Substitutions in an antibody Fv directed at a DUF4314 domain-containing protein

The site on this DUF4314 domain-containing protein posed a problem of mixed chemistry. It consisted of a few strand residues and several loops, with aromatic and aliphatic side chains scattered among acids and lysines. A binder had to cover the nonpolar groups without stripping water from charges or backbone groups for which it offered no partner. All structures and binding effects described here were calculated, and none was measured.

Target sequence: MKNRHTVVEALRALEGKRVELVEMKDPYTKLKPGTKGTVAFVDDMGTLHVDWDTGSKLGLVHGEDDYRVIK

Starting Fv: VH: EVQLVESGAEVVKPGASVKMSCKASGYTFTRYWIHWIKQTPGQGLEWIGAIHPGSGRTSYTQKFKVKATLTSDKSSSTAYMQLSSLTSEDSAVYFCARGHPRSPDIMEYWGQGTSVTVSS VL: DIVMTQSPASLTVSLGQRATISCRASKSFSEDSEDILHWYQQRPGQPPKLLIYLVDSLESGVPARFNGSGSGTDFTLNIHPVEEEDAATYYCQHFYKDLITFGSGTKLEIK

Predicted complex (target, then binder):
């Protein structure tokens, strides 16, 4: 069973990767599905800090928001 | 609850440096960006930069990249700003502010401001 | 770089009337850019206080008489009805990637 520290360490492999938003249920969901960005860093709570191509820095919360890694 | 308490007023000579502090309480210090904002009479508000204490990452407006240095101390939950090579144009009130957890550009909580006066 | 110009620089409004404050961006970044604009109130001797985020969303505890609107390069803060406590300077704030820019400010006085 993975704990939060193990999950966060795995997520940090995404730093520098491109991601695509699939769905975000947060009230701050002005980003549209299909919006793309680059993961700048992952914090200790598992939030992906993303530099979105639209200019936003809205954070992705792993396990709550749906996204995909783009090759 | 959430508080940002800034260090006291400074009167300094031209050419000196000053380091001011922003002590955070009521939340997990390492999870949130801390912004620094300059206010001068008649010029309003200027964003200087921000620091993320948990990662140590910083961002600065081009104008302030040489003038300002942002640091933090996790153990005391305190953010710092050092201004170097002071001139009269650096006389201002300097605010710290905490960013929103999801949208770090939204500055929900502000310190009371630190007044810096550069006098000959 | 972007310049955020507010108009008017100063206005005086009778108690109970409407105050309208404009904030204009000097350029738009792209068709796909998100409108990330916030409004702050600063009463004399106090730090700024967040009023409205993301153009039109009221911050918790902010009265419904504050209303934000706009898109693209043109944004508006409306205060109706104006009350004594609204005497303050109002700033817009634009955000795009790493660029945070405050507007020039609008001083509101009540007569």
């Amino acid at each position: 069973m993975k704990n939060r520290h193990t999950v966060v360490e795995a997520l940090r492999a995404l730093e520098g990767k491109r991601v695509e938003l699939v769905e975000m249920k947060d009230p701050y969901t002005k980003l549209k599905p299909g919006t793309k960005g680059t993961v700048a860093f992952v914090d200790d709570m598992g939030t992906l800090h993303v530099d979105w191509d639209t200019g936003s820095k809205l954070g992705l919360v792993h396990g709550e928001d749906d996204y995909r890694v783009i090759k | 609850e959430v508080q940002l308490v800034e260090s006291g007023a400074e009167v300094v000579k031209p050419g000196a440096s000053v380091k001011m502090s922003c002590k955070a309480s009521g939340y997990t210090f390492t999870r949130y960006w801390i912004h620094w904002i300059k206010q001068t009479p008649g010029q309003g508000l200027e964003w200087i930069g921000a620091i993320h204490p948990g990662s140590g990452r910083t961002s600065y407006t081009q104008k302030f990249k040489v003038k300002a240095t942002l640091t933090s101390d996790k153990s005391s939950s305190t953010a710092y700003m050092q201004l170097s090579s002071l001139t009269s144009e650096d006389s201002a009130v300097y605010f710290c502010a905490r960013g929103h957890p999801r949208s770090p550009d939204i500055m929900e909580y502000w310190g009371q401001g630190t007044s810096v006066t550069v006098s000959s | 770089d972007i310049v955020m110009t507010q108009s008017p620089a100063s206005l005086t409004v009778s108690l109970g009337q409407r105050a309208t404050i404009s904030c204009r961006a000097s350029k738009s970044f792209s068709e796909d850019s998100e409108d990330i604009l916030h409004w702050y109130q600063q009463r004399p001797g106090q730090p700024p206080k967040l009023l409205i985020y993301l153009v039109d969303s009221l911050e918790s505890g902010v009265p419904a008489r504050f209303n934000g609107s706009g898109s693209g390069t043109d944004f508006t803060l409306n205060i109706h009805p104006v009350e004594e406590e609204d005497a303050a300077t109002y700033y817009c704030q634009h955000f795009y990637k790493d660029l945070i820019t405050f507007g020039s400010g609008t001083k509101l006085e009540i007569k």

Binder residues are marked HC (heavy chain) or LC (light chain), and unmarked residues belong to the target. Numbering runs sequentially along each chain and follows no antibody convention. Each trial was compared with the parent, the best design up to that point.

In the starting model, HC W33, H52, S55 and R57 gathered around the target's F41, while HC R102 of CDR-H3 reached D26, G59, V61 and D65. The light chain met Y28, K30 and the loop running from T54 to K57.

Trial 1. LC L54G + LC F95Y was computed to be strongly unfavorable. In the parent, LC L54 of CDR-L2 lay against Y28 and K30 and made a backbone hydrogen bond to K30, while LC F95 of CDR-L3 rested on K57. The variant could not be placed on the target with confidence, so its contacts were unknown. Glycine may have loosened CDR-L2, or the tyrosine hydroxyl may have fitted poorly, but the two effects could not be separated. The starting design remained the parent.

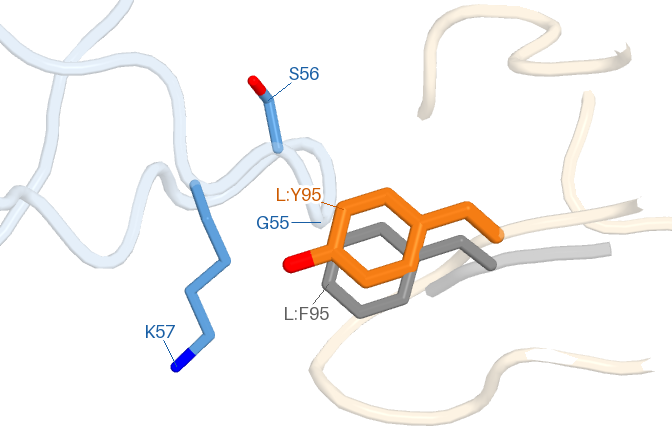
LC F95Y near target G55, S56 and K57, with the old side chain in gray, the new one in orange and target residues in blue. The close-ups each come from a single predicted structure, whose polar contacts are dashed; the text follows the consensus of the predictions, so the two can differ.

Trial 2. HC H100R was predicted to be neutral. The histidine, in CDR-H3, had packed against Y28, whereas the arginine found no lasting partner on the target. That contact therefore seemed dispensable, perhaps because HC I106, LC Y53 and LC L54 also lay against the ring in the parent. The substitution was not kept.

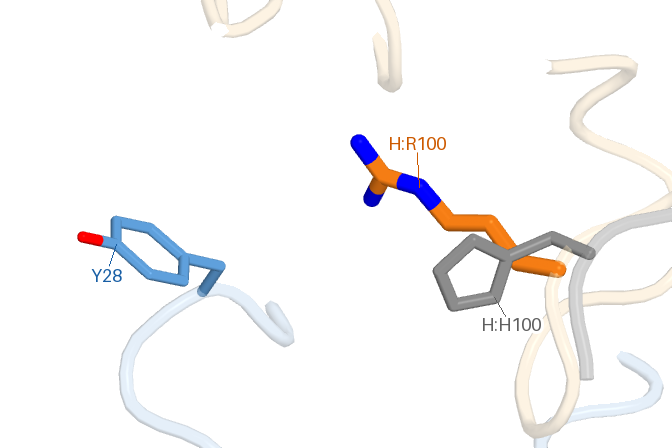
HC H100R with target Y28.

Trial 3. LC L54I was expected to leave affinity about the same. Isoleucine preserved the backbone hydrogen bond and the packing with K30, but gave up the contact with Y28. Either isomer can cover the methylene groups of a lysine, which may explain the tolerance. The parent kept its leucine.

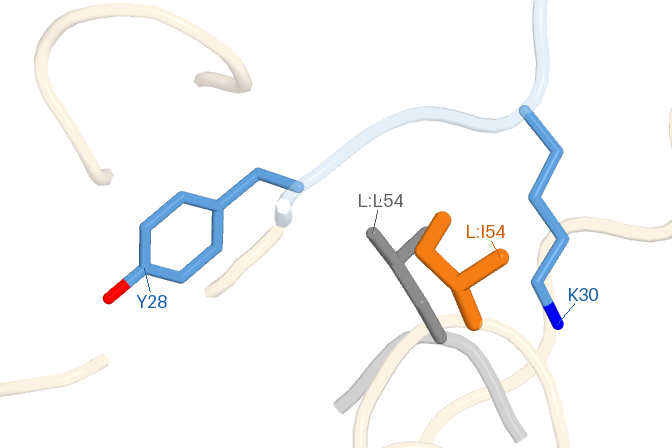
LC L54I with target Y28 and K30.

Trial 4. HC H100R + HC P104F was favored by the calculation. HC R100 again had no steady contact, and HC F104, also in CDR-H3, packed on K57 as the proline had. Elsewhere, HC R102 lost its salt bridge to D26 and LC L54 lost its contact with Y28. Since HC H100R alone had been neutral in the same parent, the gain probably came from the phenylalanine, although it may have needed the arginine alongside. An aromatic ring offers a broad face to a lysine chain and can attract its positive charge. Both substitutions passed into the new parent.

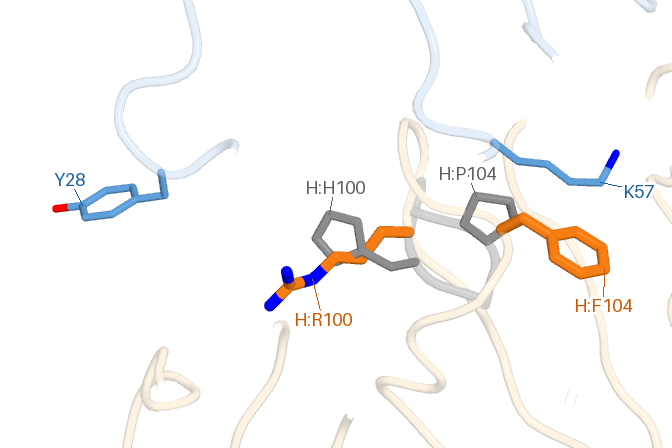
HC P104F and HC H100R with target Y28 and K57.

Trial 5. LC I36V was predicted to be deleterious. The isoleucine of CDR-L1 had packed on S56, and valine, one carbon smaller, no longer held that contact. HC H52 gained packing with H49 and HC K74 formed a salt bridge with D44, but these did not compensate. The reach of isoleucine apparently mattered for a close fit against this loop, and it was retained.

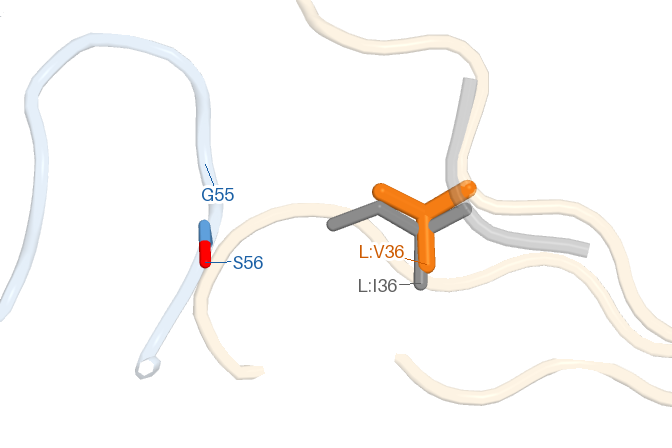
LC I36V with target G55 and S56.

Trial 6. The calculation favored HC R31G. The arginine of CDR-H1 had lain against M45, while glycine only grazed D43 and M45, so the contacts did not explain the gain. One possibility was that holding a long, flexible, charged side chain against methionine had cost more than it returned. The variant became the parent.

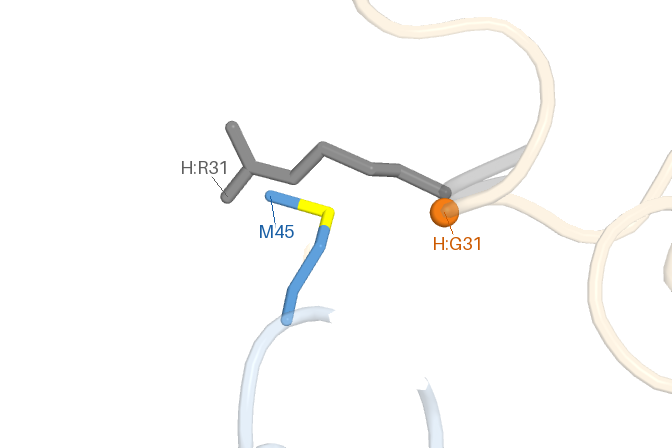
HC R31G with target M45.

Trial 7. HC H52R + HC R57S was expected to reduce affinity sharply. Both parent residues, in CDR-H2, had packed on F41. HC H52 also touched D43, and HC R57 made a hydrogen bond to the backbone of A40. No reliable bound arrangement emerged for the variant. A longer side chain at one position and a much shorter one at the other plausibly disrupted the enclosure of F41, though neither was tested alone. Both were discarded.

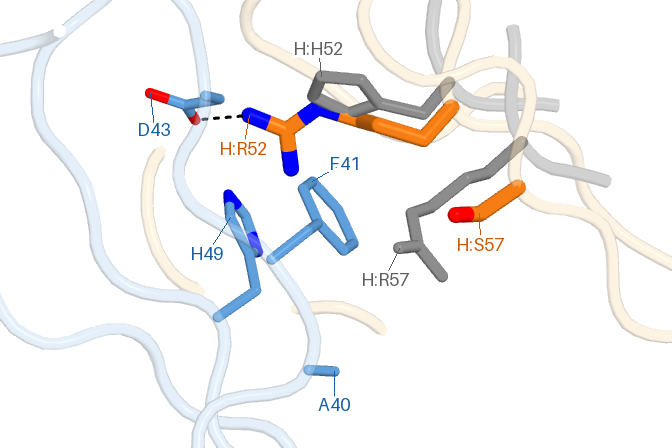
HC H52R and HC R57S with target A40, F41, D43 and H49.

Trial 8. For LC S57D, the computed effect was negligible. The serine of CDR-L2 had only brushed K30, whereas aspartate formed a salt bridge with it, and HC R102 regained its bridge to D26. An exposed ion pair often barely repays the cost of displacing water, and K30 had already been paired with LC D56 in the starting model. The parent was unchanged.

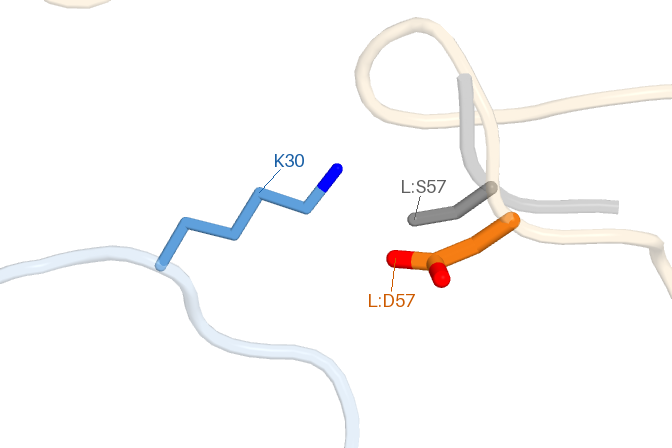
LC S57D with target K30.

Trial 9. LC S33Y was disfavored by the calculation. At this CDR-L1 position, serine and tyrosine alike made only glancing contact with T54, leaving no evident cause for the decline. The ring may have added bulk that the loop accommodated poorly, with no new packing in return. It was not carried forward.

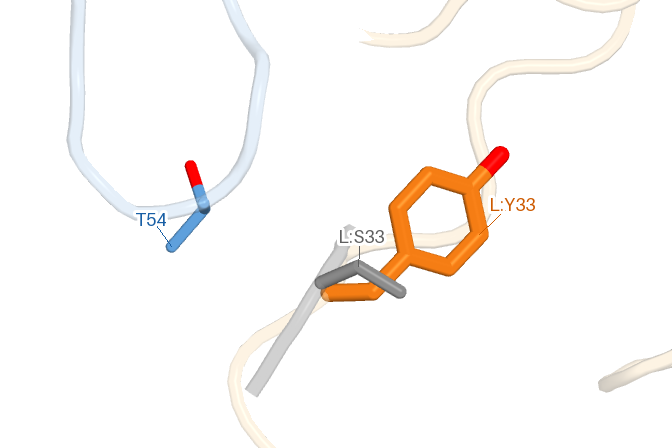
LC S33Y with target T54.

Trial 10. LC D32V + LC L54D was computed to be unfavorable. In CDR-L1, LC D32 had scarcely reached T54, and valine did little more with D53 and T54. LC D54 lost the leucine's packing and backbone hydrogen bond with K30, and formed no salt bridge in their place. LC E34 also lost its backbone hydrogen bond with T54, although LC S33 gained a hydrogen bond and packing there and HC R102 gained contact with G59. Loss of nonpolar cover for K30 was a reasonable explanation, but so was the rearrangement of CDR-L1. Neither substitution was kept.

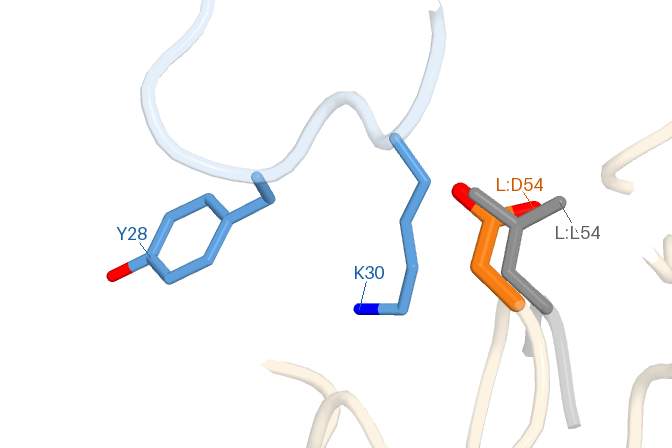
LC L54D with target Y28 and K30.

Trial 11. HC P101F was expected to enhance affinity. The proline of CDR-H3 had made no persistent contact, but phenylalanine reached V61. Its neighbor HC R102 gained packing on L58 and G59 while losing a salt bridge that it had made with E64 in the parent. Covering valine with an aromatic ring shields nonpolar surface from water, and removing proline may also have let the loop settle closer. This variant became the parent.

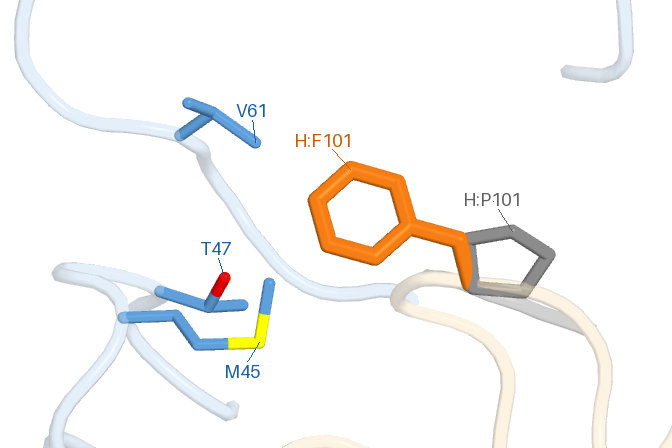
HC P101F with target M45, T47 and V61.

Trial 12. HC P53T + LC S33A was predicted to be beneficial. Neither proline nor threonine at HC 53, in CDR-H2, had a steady target contact, and LC A33 touched T54 as lightly as serine had. The differences lay elsewhere: HC H52 gained a hydrogen bond to D43, and HC R57 lost its hydrogen bond to the backbone of A40. This suggested an adjustment of CDR-H2, but the benefit could not be assigned to either substitution. Both entered the parent.

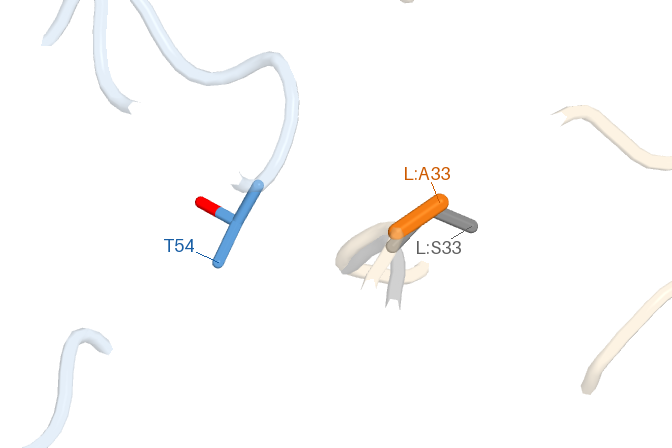
LC S33A with target T54.

Trial 13. LC L54F was computed to make little difference. Phenylalanine spread across Y28, T29 and K30 but lacked the leucine's backbone hydrogen bond to K30, while HC R102 gained a hydrogen bond to the backbone of G59. Wider packing may simply have offset the lost bond. As with isoleucine, another sizable nonpolar side chain was tolerated, and leucine stayed.

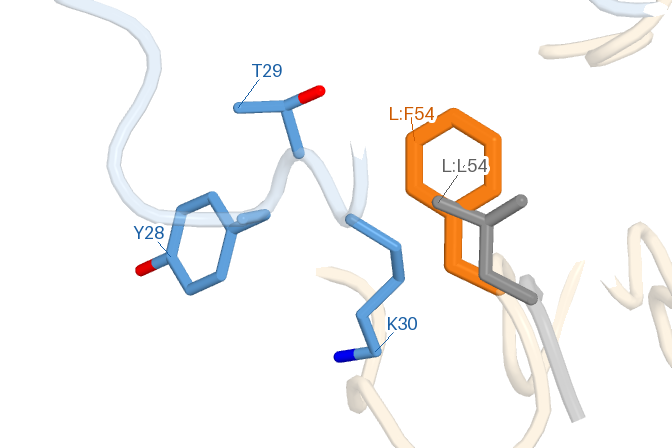
LC L54F with target Y28, T29 and K30.

Trial 14. The calculation neither favored nor disfavored LC Y53Q. Glutamine at this framework position packed on Y28 as tyrosine had. LC S57 also came against Y28 and HC R57 recovered its hydrogen bond to A40, while packing was lost between HC R102 and G59 and between LC L54 and K30. Y28 apparently did not require an aromatic partner here. The substitution was set aside.

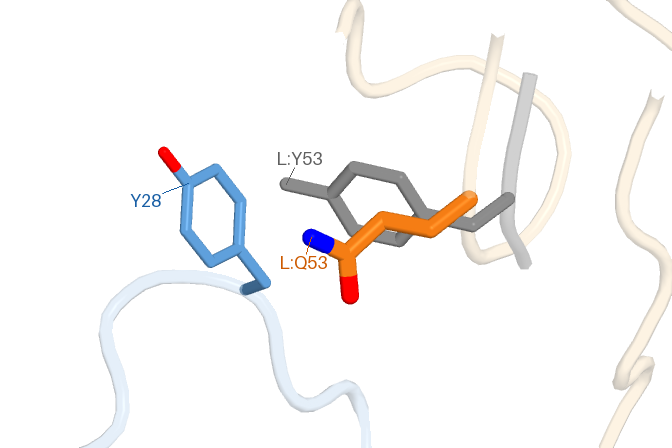
LC Y53Q with target Y28.

Trial 15. HC F104Y was predicted to be neutral. Both rings packed on K57, and the added hydroxyl made no new bond to the target. This agreed with the inference that the aromatic face was the useful feature at this position. Phenylalanine was retained.

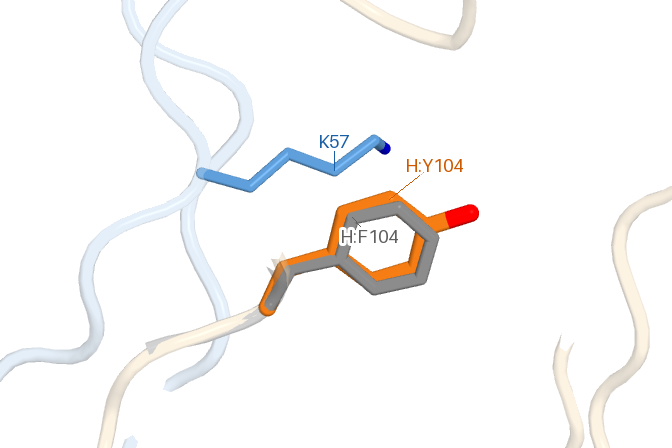
HC F104Y with target K57.

Trial 16. HC S55A + LC F95G was not expected to alter affinity appreciably. Alanine maintained the serine's packing on F41, whereas glycine surrendered the phenylalanine's contacts with S56 and K57. LC D98 gained packing on K57, and HC R57 again bonded to the backbone of A40. The ring of LC F95 may have been expendable because HC F104 also covered K57, although compensation by the alanine could not be excluded. The parent stood.

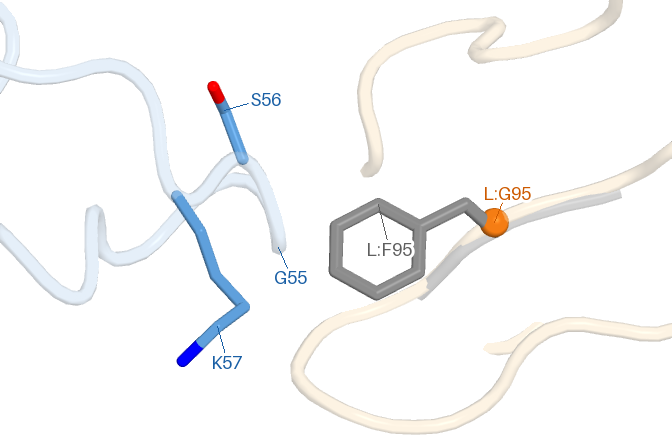
LC F95G with target G55, S56 and K57.

Trial 17. LC D32S had no appreciable computed effect. Aspartate and serine both lay at the fringe of the interface, hardly touching T54, so the negative charge seemed to contribute little. The substitution was not adopted.

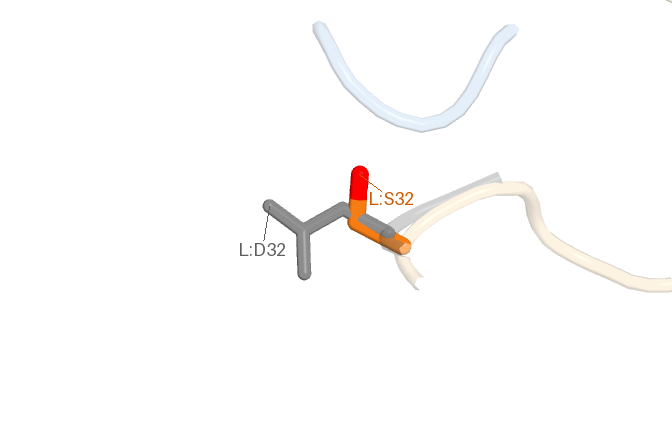
LC D32S, with no target residue near enough to be drawn.

The best design overall was the one from trial 12, carrying HC R31G + HC P53T + HC H100R + HC P101F + HC P104F + LC S33A. The calculation strongly favored it over the starting Fv and modelled its interface with confidence.

Final Fv: VH: EVQLVESGAEVVKPGASVKMSCKASGYTFTGYWIHWIKQTPGQGLEWIGAIHTGSGRTSYTQKFKVKATLTSDKSSSTAYMQLSSLTSEDSAVYFCARGRFRSFDIMEYWGQGTSVTVSS VL: DIVMTQSPASLTVSLGQRATISCRASKSFSEDAEDILHWYQQRPGQPPKLLIYLVDSLESGVPARFNGSGSGTDFTLNIHPVEEEDAATYYCQHFYKDLITFGSGTKLEIK

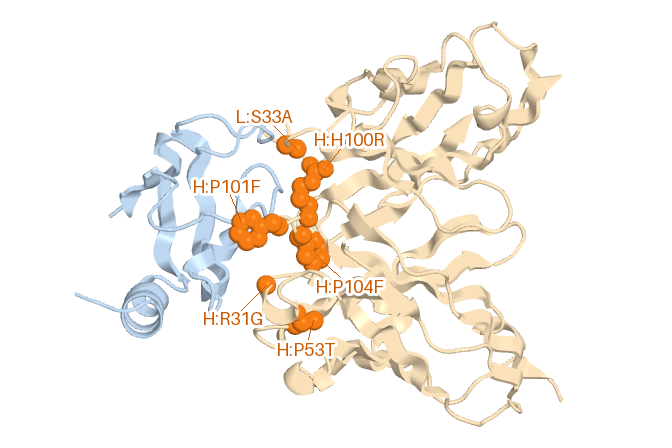
The final complex, with the target in pale blue, the binder in pale orange and side chains that differ from the start as orange spheres.

Taken together, the predictions favored aromatic side chains in CDR-H3: phenylalanine at HC 101 against V61, and phenylalanine or tyrosine at HC 104 against K57. Between them, HC R102 lay along L58, G59 and V61, bonded to the backbone of G59 and paired with D65. The target's F41 was enclosed by HC W33, H52, S55 and R57, with the histidine also bonding to D43. Near M45, glycine was preferred to arginine at HC 31.

On the light chain, the predictions favored isoleucine at LC 36 against S56, a small residue at LC 33, and leucine, isoleucine or phenylalanine at LC 54 beside K30. LC E34 and LC K97 held T54 and G55 through backbone hydrogen bonds, and LC D56 and LC D98 paired with K30 and K57, although none of these residues was substituted. The changes to avoid were shortening LC 36, placing a bulky ring at LC 33 and replacing HC H52 and HC R57 together with arginine and serine. Glycine and aspartate at LC 54 were also suspect, though each appeared only in a disfavored pair. Extending nonpolar contact from CDR-H3 was predicted to do more for this target than adding another salt bridge at K30.